Client: Which surface of the target does the binder cover?

Consultant: A mostly helical patch, with adjoining loops and a strand tryptophan, on a helix-turn-helix transcriptional regulator from a Gemmatimonadota bacterium. The binder, a 77-residue minibinder, meets it with two helices. All structures and binding outcomes here are computed predictions, not measurements.

Client: The target sequence is MIRFSNTDRRRLARCCHALSDETRLRILERLSTGERCVCELTAALGAGQSRLSFHLKTLRDAGLVRDRRDGRWMYYAIDPEAVAEVGQLLGRVAARPQHQLPVLV

The starting binder, our first parent sequence, is SLLALLLRREQRLIRQMKEAMDARYAWQRRQRRAGRGPAGEEDAAFKARIDQLMDQMNEVEELIRQVEQRLAEAAAQ

Predicted structure:
């Protein structure tokens, strides 16, 4: 029987909450090809800086993106380990018995 | 209304940001095709314009926040 630890359950819930917004998914799509600053995201998504900064903070606080500062500019990138962990945790509830593996390719 | 005017100004600044970023991307592509890095005074000028737009957008968005807060307080009265 698969059980989440209390820590894993809380973290998965935070990540799923952060992912439950279409604007935040569009942000992740833009970040999938590399690091972007807030100004690039404003231009690409047609959304104001304050609103995007709030969304980016939500993603960062969930651990799904990392930030770095370069002067006045804040850059964001996907944390690939964190995203993979969410997928792995979710996959555990859909995993078949140990003598069967998910279909690959 | 004041809120409508501020929202329209914010949308204008977002369009100007898109134009500035598109101009910088086009310039960067030309530098790469010519075998040059995207640096120097030309890149600094692109960044300065983007910084100016960021500042103007922060100002407008702060005003929008203040107006929205006052409207919410009035509605709760």
């Amino acid at each position: 029987m698969i059980r989440f630890s209390n820590t894993d359950r809380r973290r998965l819930a935070r990540c799923c909450h952060a992912l439950s917004d279409e604007t935040r998914l569009r942000i992740l799509e833009r970040l999938s090809t590399g690091e972007r600053c807030v100004c690039e995201l404003t231009a690409a998504l047609g959304a104001g800086q304050s609103r995007l900064s709030f969304h980016l903070k939500t993603l960062r606080d969930a651990g799904l993106v990392r930030d770095r500062r370069d002067g006045r500019w804040m850059y964001y990138a996907i944390d690939p380990e964190a995203v993979a962990e969410v997928g792995q945790l979710l996959g555990r509830v859909a995993a078949r018995p140990q003598h069967q593996l998910p279909v690959l390719v | 209304s004041l809120l409508a005017l501020l929202l329209r100004r914010e949308q204008r600044l977002i369009r100007q940001m898109k134009e500035a970023m598109d101009a910088r991307y086009a310039w960067q592509r030309r530098q790469r095709r010519a075998g040059r890095g995207p640096a120097g005074e030309e890149d600094a000028a692109f960044k300065a314009r983007i910084d100016q737009l960021m500042d103007q957008m922060n100002e407008v968005e702060e005003l929008i926040r203040q107006v929205e807060q006052r409207l919410a307080e009035a509605a709760a009265q």

What does K47H+M54Y do to the binder?

Consultant: It is predicted to bind far more weakly, with no reliable pose. In the parent sequence, helix 2 rests Lys47 on target Trp73 and Met54 on target Gln49. Rigid rings may fit poorly where flexible chains lay.

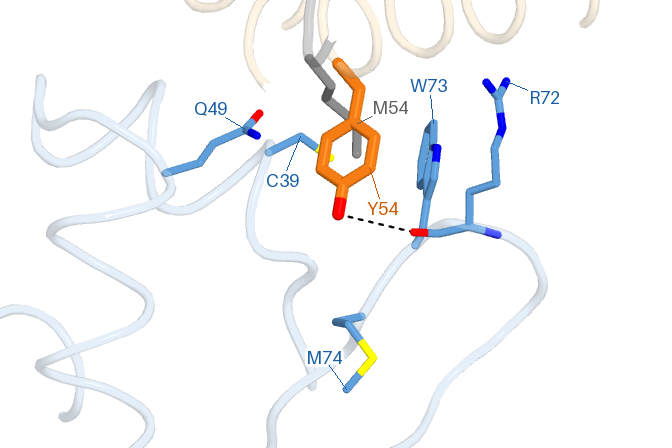
M54Y near target Gln49 and Trp73, with the old side chain gray, the new one orange and target residues blue. Only one of the repeated predictions is pictured each time, with dashes for its possible hydrogen bonds; the description keeps to bonds found in a majority of the models.

Client: What about I14N+E61H?

Consultant: A large predicted loss, and the pose becomes uncertain. Ile14, on helix 1, packs against target Thr42 and the Gly46–Gly48 loop. Glu61, on helix 2, hydrogen-bonds to target Ser50 and the Gln49–Ser50 backbone. The mutant gives up both a greasy contact and a carboxylate well suited to backbone NH groups.

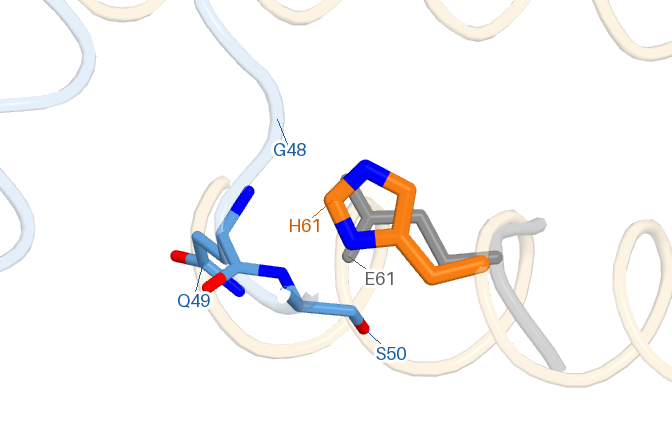
E61H, overlaid on the parent pose, beside target Gly48, Gln49 and Ser50.

Client: And K47F+E61N?

Consultant: Predicted binding is much weaker, with no dependable placement. Asparagine is shorter than Glu61 and uncharged, so it may miss those hydrogen bonds, though phenylalanine beside target Trp73 could also be responsible.

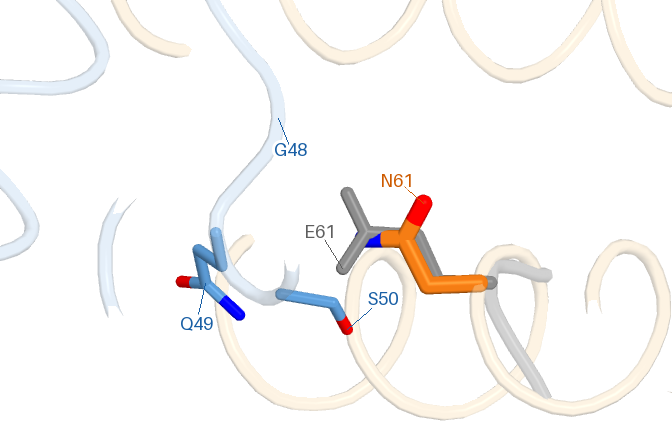
E61N, overlaid on the parent pose, with target Gln49 and Ser50.

Client: How does I14V+M57A fare?

Consultant: It brings a large predicted loss and no settled pose. Ile14 and helix 2's Met57 both lean on target Thr42, and Met57 also on Gln49. Shrinking both probably leaves that area underpacked.

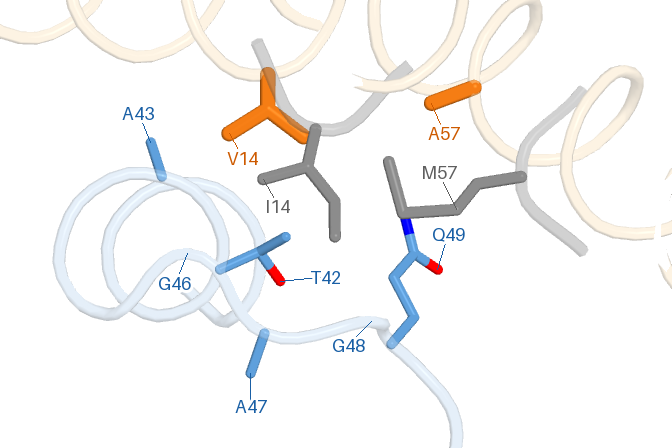
I14V+M57A around target Thr42, Gly48 and Gln49.

Client: What happens with M17S+D55E?

Consultant: The mutant is predicted to bind far more weakly, and its position is unclear. Met17, on helix 1, covers target Cys39, which small, polar serine could hardly do. Asp55, on helix 2, forms a salt bridge with target Arg72; glutamate keeps the charge but alters the reach.

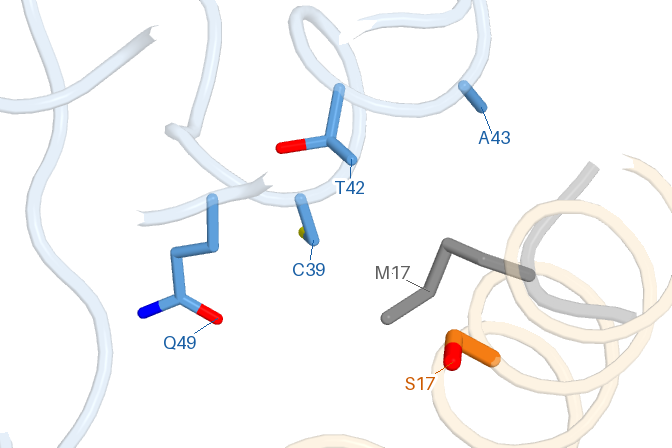
M17S near target Cys39 and Thr42.

Client: And M17A+M57Y?

Consultant: A large predicted loss, without a trustworthy pose. Alanine may leave target Cys39 uncovered, while tyrosine may crowd target Thr42 and Gln49, where Met57 fits.

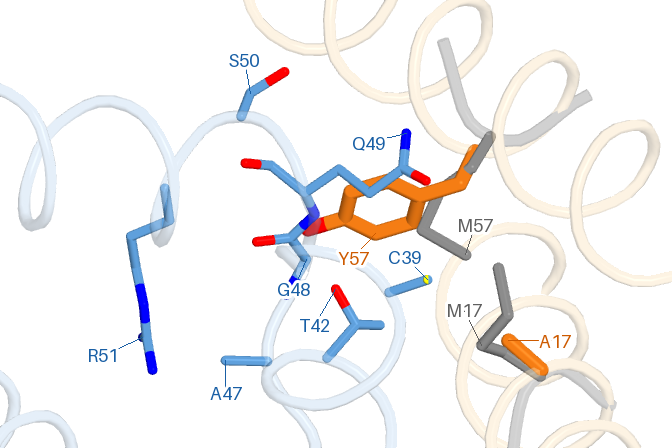
M17A+M57Y, overlaid on the parent pose, near target Cys39, Thr42 and Gln49.

Client: What about D51N+M57E?

Consultant: This is predicted to bind more tightly and becomes the parent sequence. Asn51, on helix 2, keeps aspartate's packing on target Arg72 and hydrogen bond to Trp73. Glu57 trades methionine's packing for contact with target Gly48 and hydrogen bonds to Gln49, including its backbone. Those bonds plausibly outweigh the packing lost, which includes Met21 on target Ala43 and Glu61 on target Gln49, but neither change appears alone.

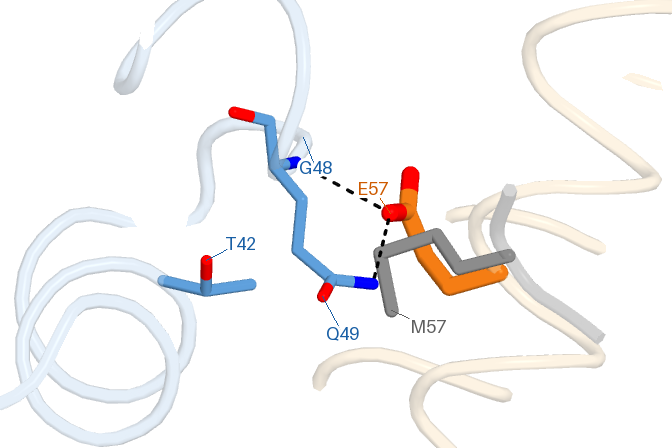
M57E beside target Thr42, Gly48 and Gln49.

Client: From there, what does K18W+E61H do?

Consultant: It gives a large predicted loss, with no reliable pose. Tryptophan is much bulkier than Lys18, which lies on helix 1 against target Ala43. Still, histidine at 61 has now accompanied a collapse with different partners, suggesting that Glu61's hydrogen bonds matter.

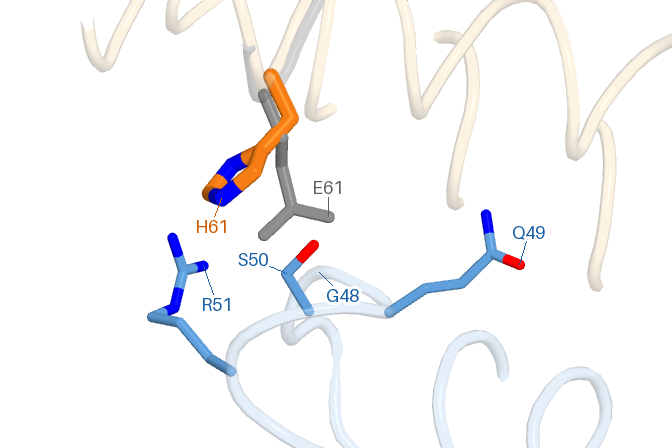
E61H, overlaid on the parent pose, with target Gln49, Ser50 and Arg51.

Client: And K47I+N51G?

Consultant: It is predicted to bind more weakly. Ile47 still touches target Trp73, but Gly51 loses asparagine's packing and its bond to Trp73, offering only a backbone hydrogen bond to target Arg72. Binder Asn58 also loses its bond to target Gln49, and glycine may loosen the helix.

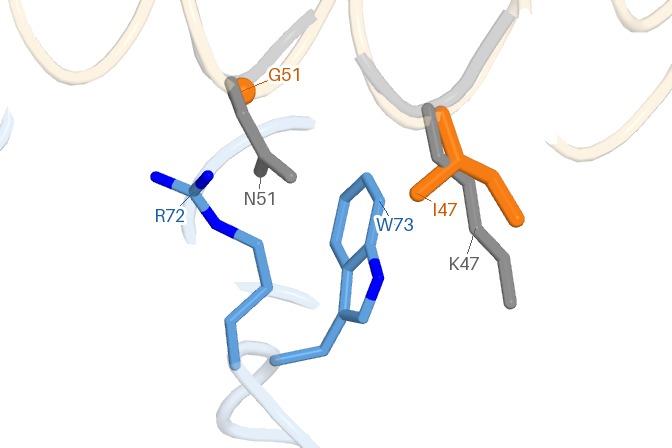
K47I+N51G beside target Arg72 and Trp73.

Client: How about R24L+K47W?

Consultant: The predicted loss is large. Arg24, on helix 1, only grazes target Trp73, and leucine makes no lasting contact. Trp47 packs on target Cys39 and Trp73, and binder Tyr25 gains a hydrogen bond to target Glu40. However, Asn51 and Asp55 lose their hold on target Arg72 and Trp73, perhaps displaced by the big ring.

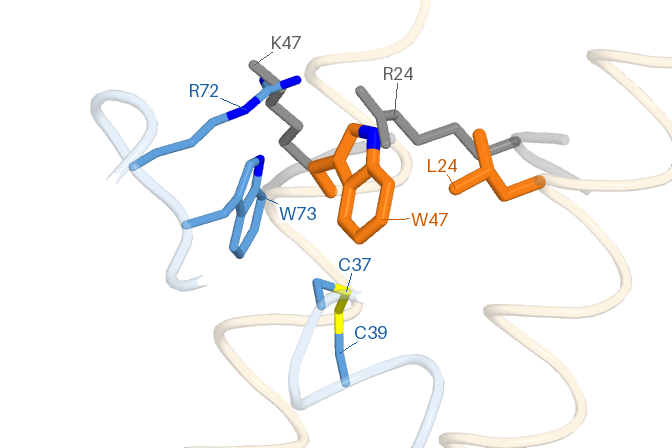
R24L+K47W near target Cys39, Arg72 and Trp73.

Client: What does D55Q+E61D give?

Consultant: Weaker predicted binding. Neutral Gln55 loses the salt bridge to target Arg72. Asp61 keeps the hydrogen bonds to target Gln49 and Ser50 but is apparently too short to keep glutamate's packing. Binder Asn51 shifts its packing from Arg72 to Trp73, and Asn58 lets go of Gln49.

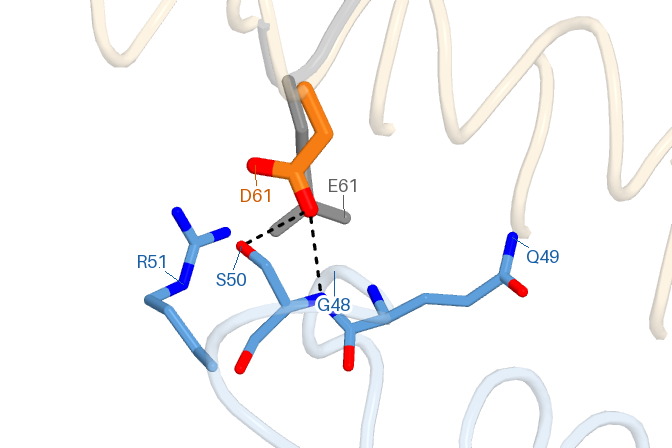
E61D beside target Gly48, Gln49 and Ser50.

Client: And I14L+E57R?

Consultant: This is predicted to bind far more weakly, with no convincing placement. Leucine reshapes the contact with target Thr42 and the loop. Arginine puts a long, positive donor where Glu57 accepts hydrogen bonds from target Gln49, which seems the harsher change.

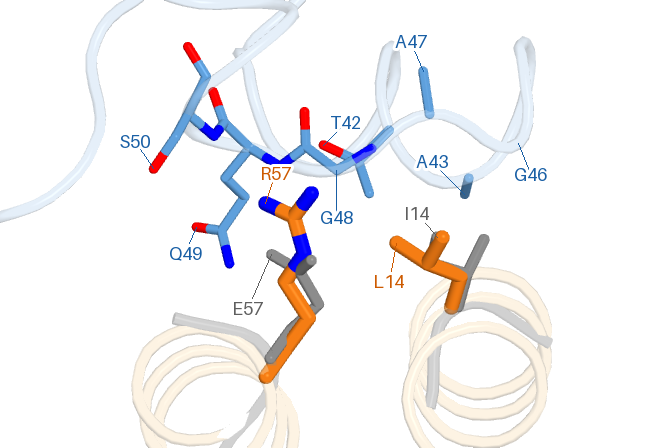
I14L+E57R, overlaid on the parent pose, near target Thr42, Gly48 and Gln49.

Client: What about E10M+I14L?

Consultant: A predicted loss. Methionine removes the salt bridge between helix 1's Glu10 and target Arg51. Leu14 keeps isoleucine's partners, which points to Arg57 in the previous collapse. Even so, binder Met17 slides from target Thr42 to Ala43, and Glu57 loses target Gly48 and the Gln49 backbone, so leucine may not be harmless.

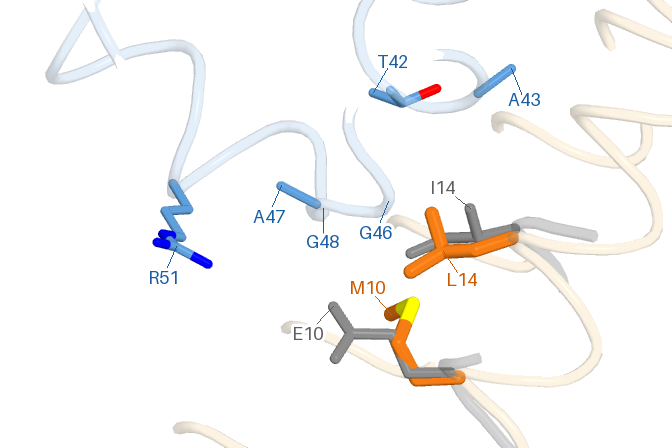
E10M+I14L with target Thr42, Gly46 and Arg51.

Client: How does K18Y+N58S do?

Consultant: It is predicted to bind more weakly. Tyr18 still packs on target Ala43, and Ser58, on helix 2, still hydrogen-bonds to target Gln49, so the contacts don't explain the loss.

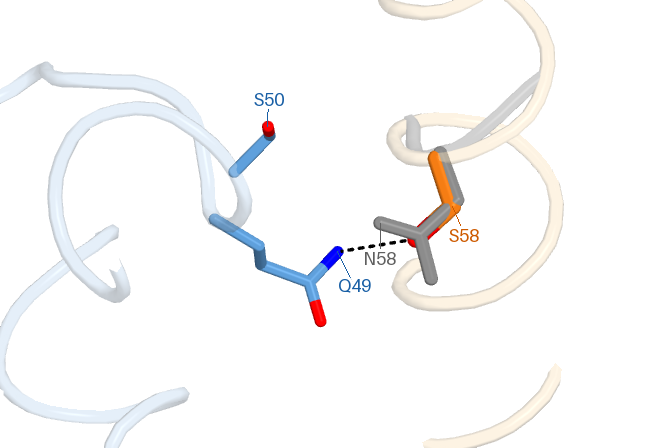
N58S beside target Gln49 and Ser50.

Client: And I50M+E57M?

Consultant: A large predicted loss. On helix 2, Met50 keeps isoleucine's contact with target Trp73 and adds Cys39. Met57, though, merely brushes the target, giving up glutamate's hydrogen bonds to Gln49, and binder Met54 loses its backbone bond there too. That supports Glu57 as the source of the earlier gain, without isolating it.

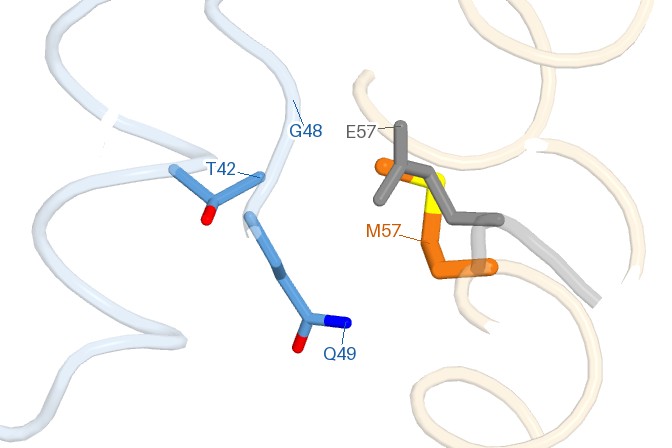
E57M near target Thr42, Gly48 and Gln49.

Client: What happens with M21L+N58L?

Consultant: It is predicted to bind more tightly and becomes the parent sequence. Leu21, on helix 1, packs on target Cys39 and Glu40, as methionine did. Leu58 exchanges a hydrogen bond to target Gln49 for packing against it. Leucine favors helices more than asparagine and is less floppy than methionine, so either change could contribute.

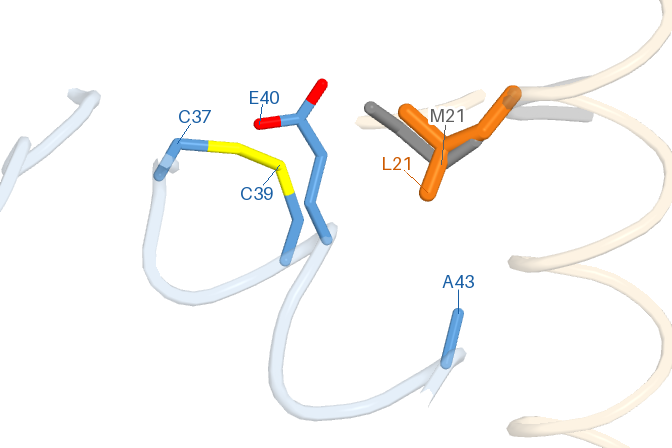
M21L beside target Cys39 and Glu40.

Client: And R24M+K47R?

Consultant: Predicted binding is essentially unchanged, so the parent sequence stays. Met24 now packs on target Trp73, and Arg47 lies against it as lysine did. Binder Tyr25 gains packing and a hydrogen bond with target Glu40, while Ile50 loses target Cys39, perhaps cancelling the benefit.

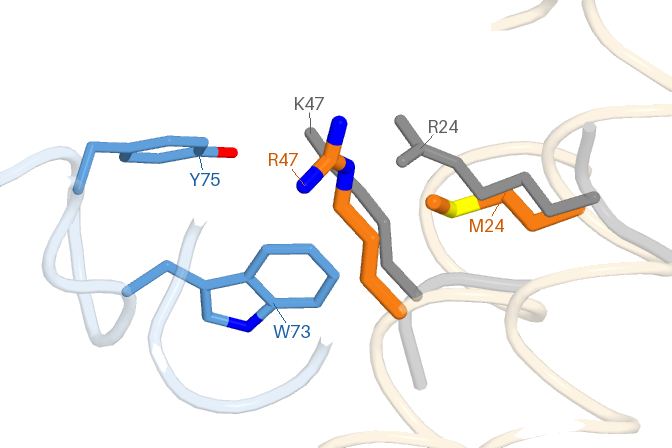
R24M+K47R near target Trp73 and Tyr75.

Client: Which design comes out best?

Consultant: The one carrying M21L+D51N+M57E+N58L, predicted to bind far more tightly than the start, with a confidently modelled interface. Its sequence is SLLALLLRREQRLIRQMKEALDARYAWQRRQRRAGRGPAGEEDAAFKARINQLMDQELEVEELIRQVEQRLAEAAAQ

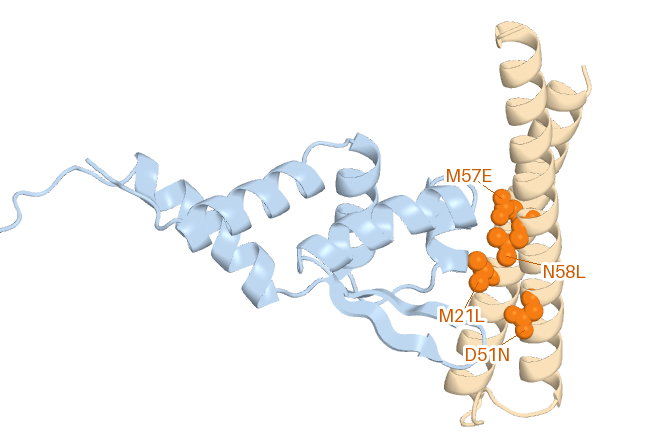
The final complex, target pale blue and binder pale orange, with side chains that differ from the start as orange spheres.

Client: So what does this target want from a binder?

Consultant: Since changes come in pairs, preferences at single positions are inferences. The predictions favor binder glutamates at 57 and 61, hydrogen-bonding to the target's Gln49–Arg51 stretch, and acidic residues at 10 and 55, pairing with target Arg51 and Arg72.

They favor medium-sized hydrophobic side chains around these: Ile14 on target Thr42 and the loop, Met17, Leu21 and Ile50 around target Cys39, and Met54 and Leu58 against target Gln49. Target Trp73 suits a hydrogen-bonding side chain at 51, such as asparagine, and a flexible lysine or arginine at 47.

Predicted losses accompany rings at 18, 47, 54, 57 or 61, smaller side chains at 14, 17 or 51, and removal of the interface carboxylates at 10, 55, 57 or 61, so those are the changes to avoid.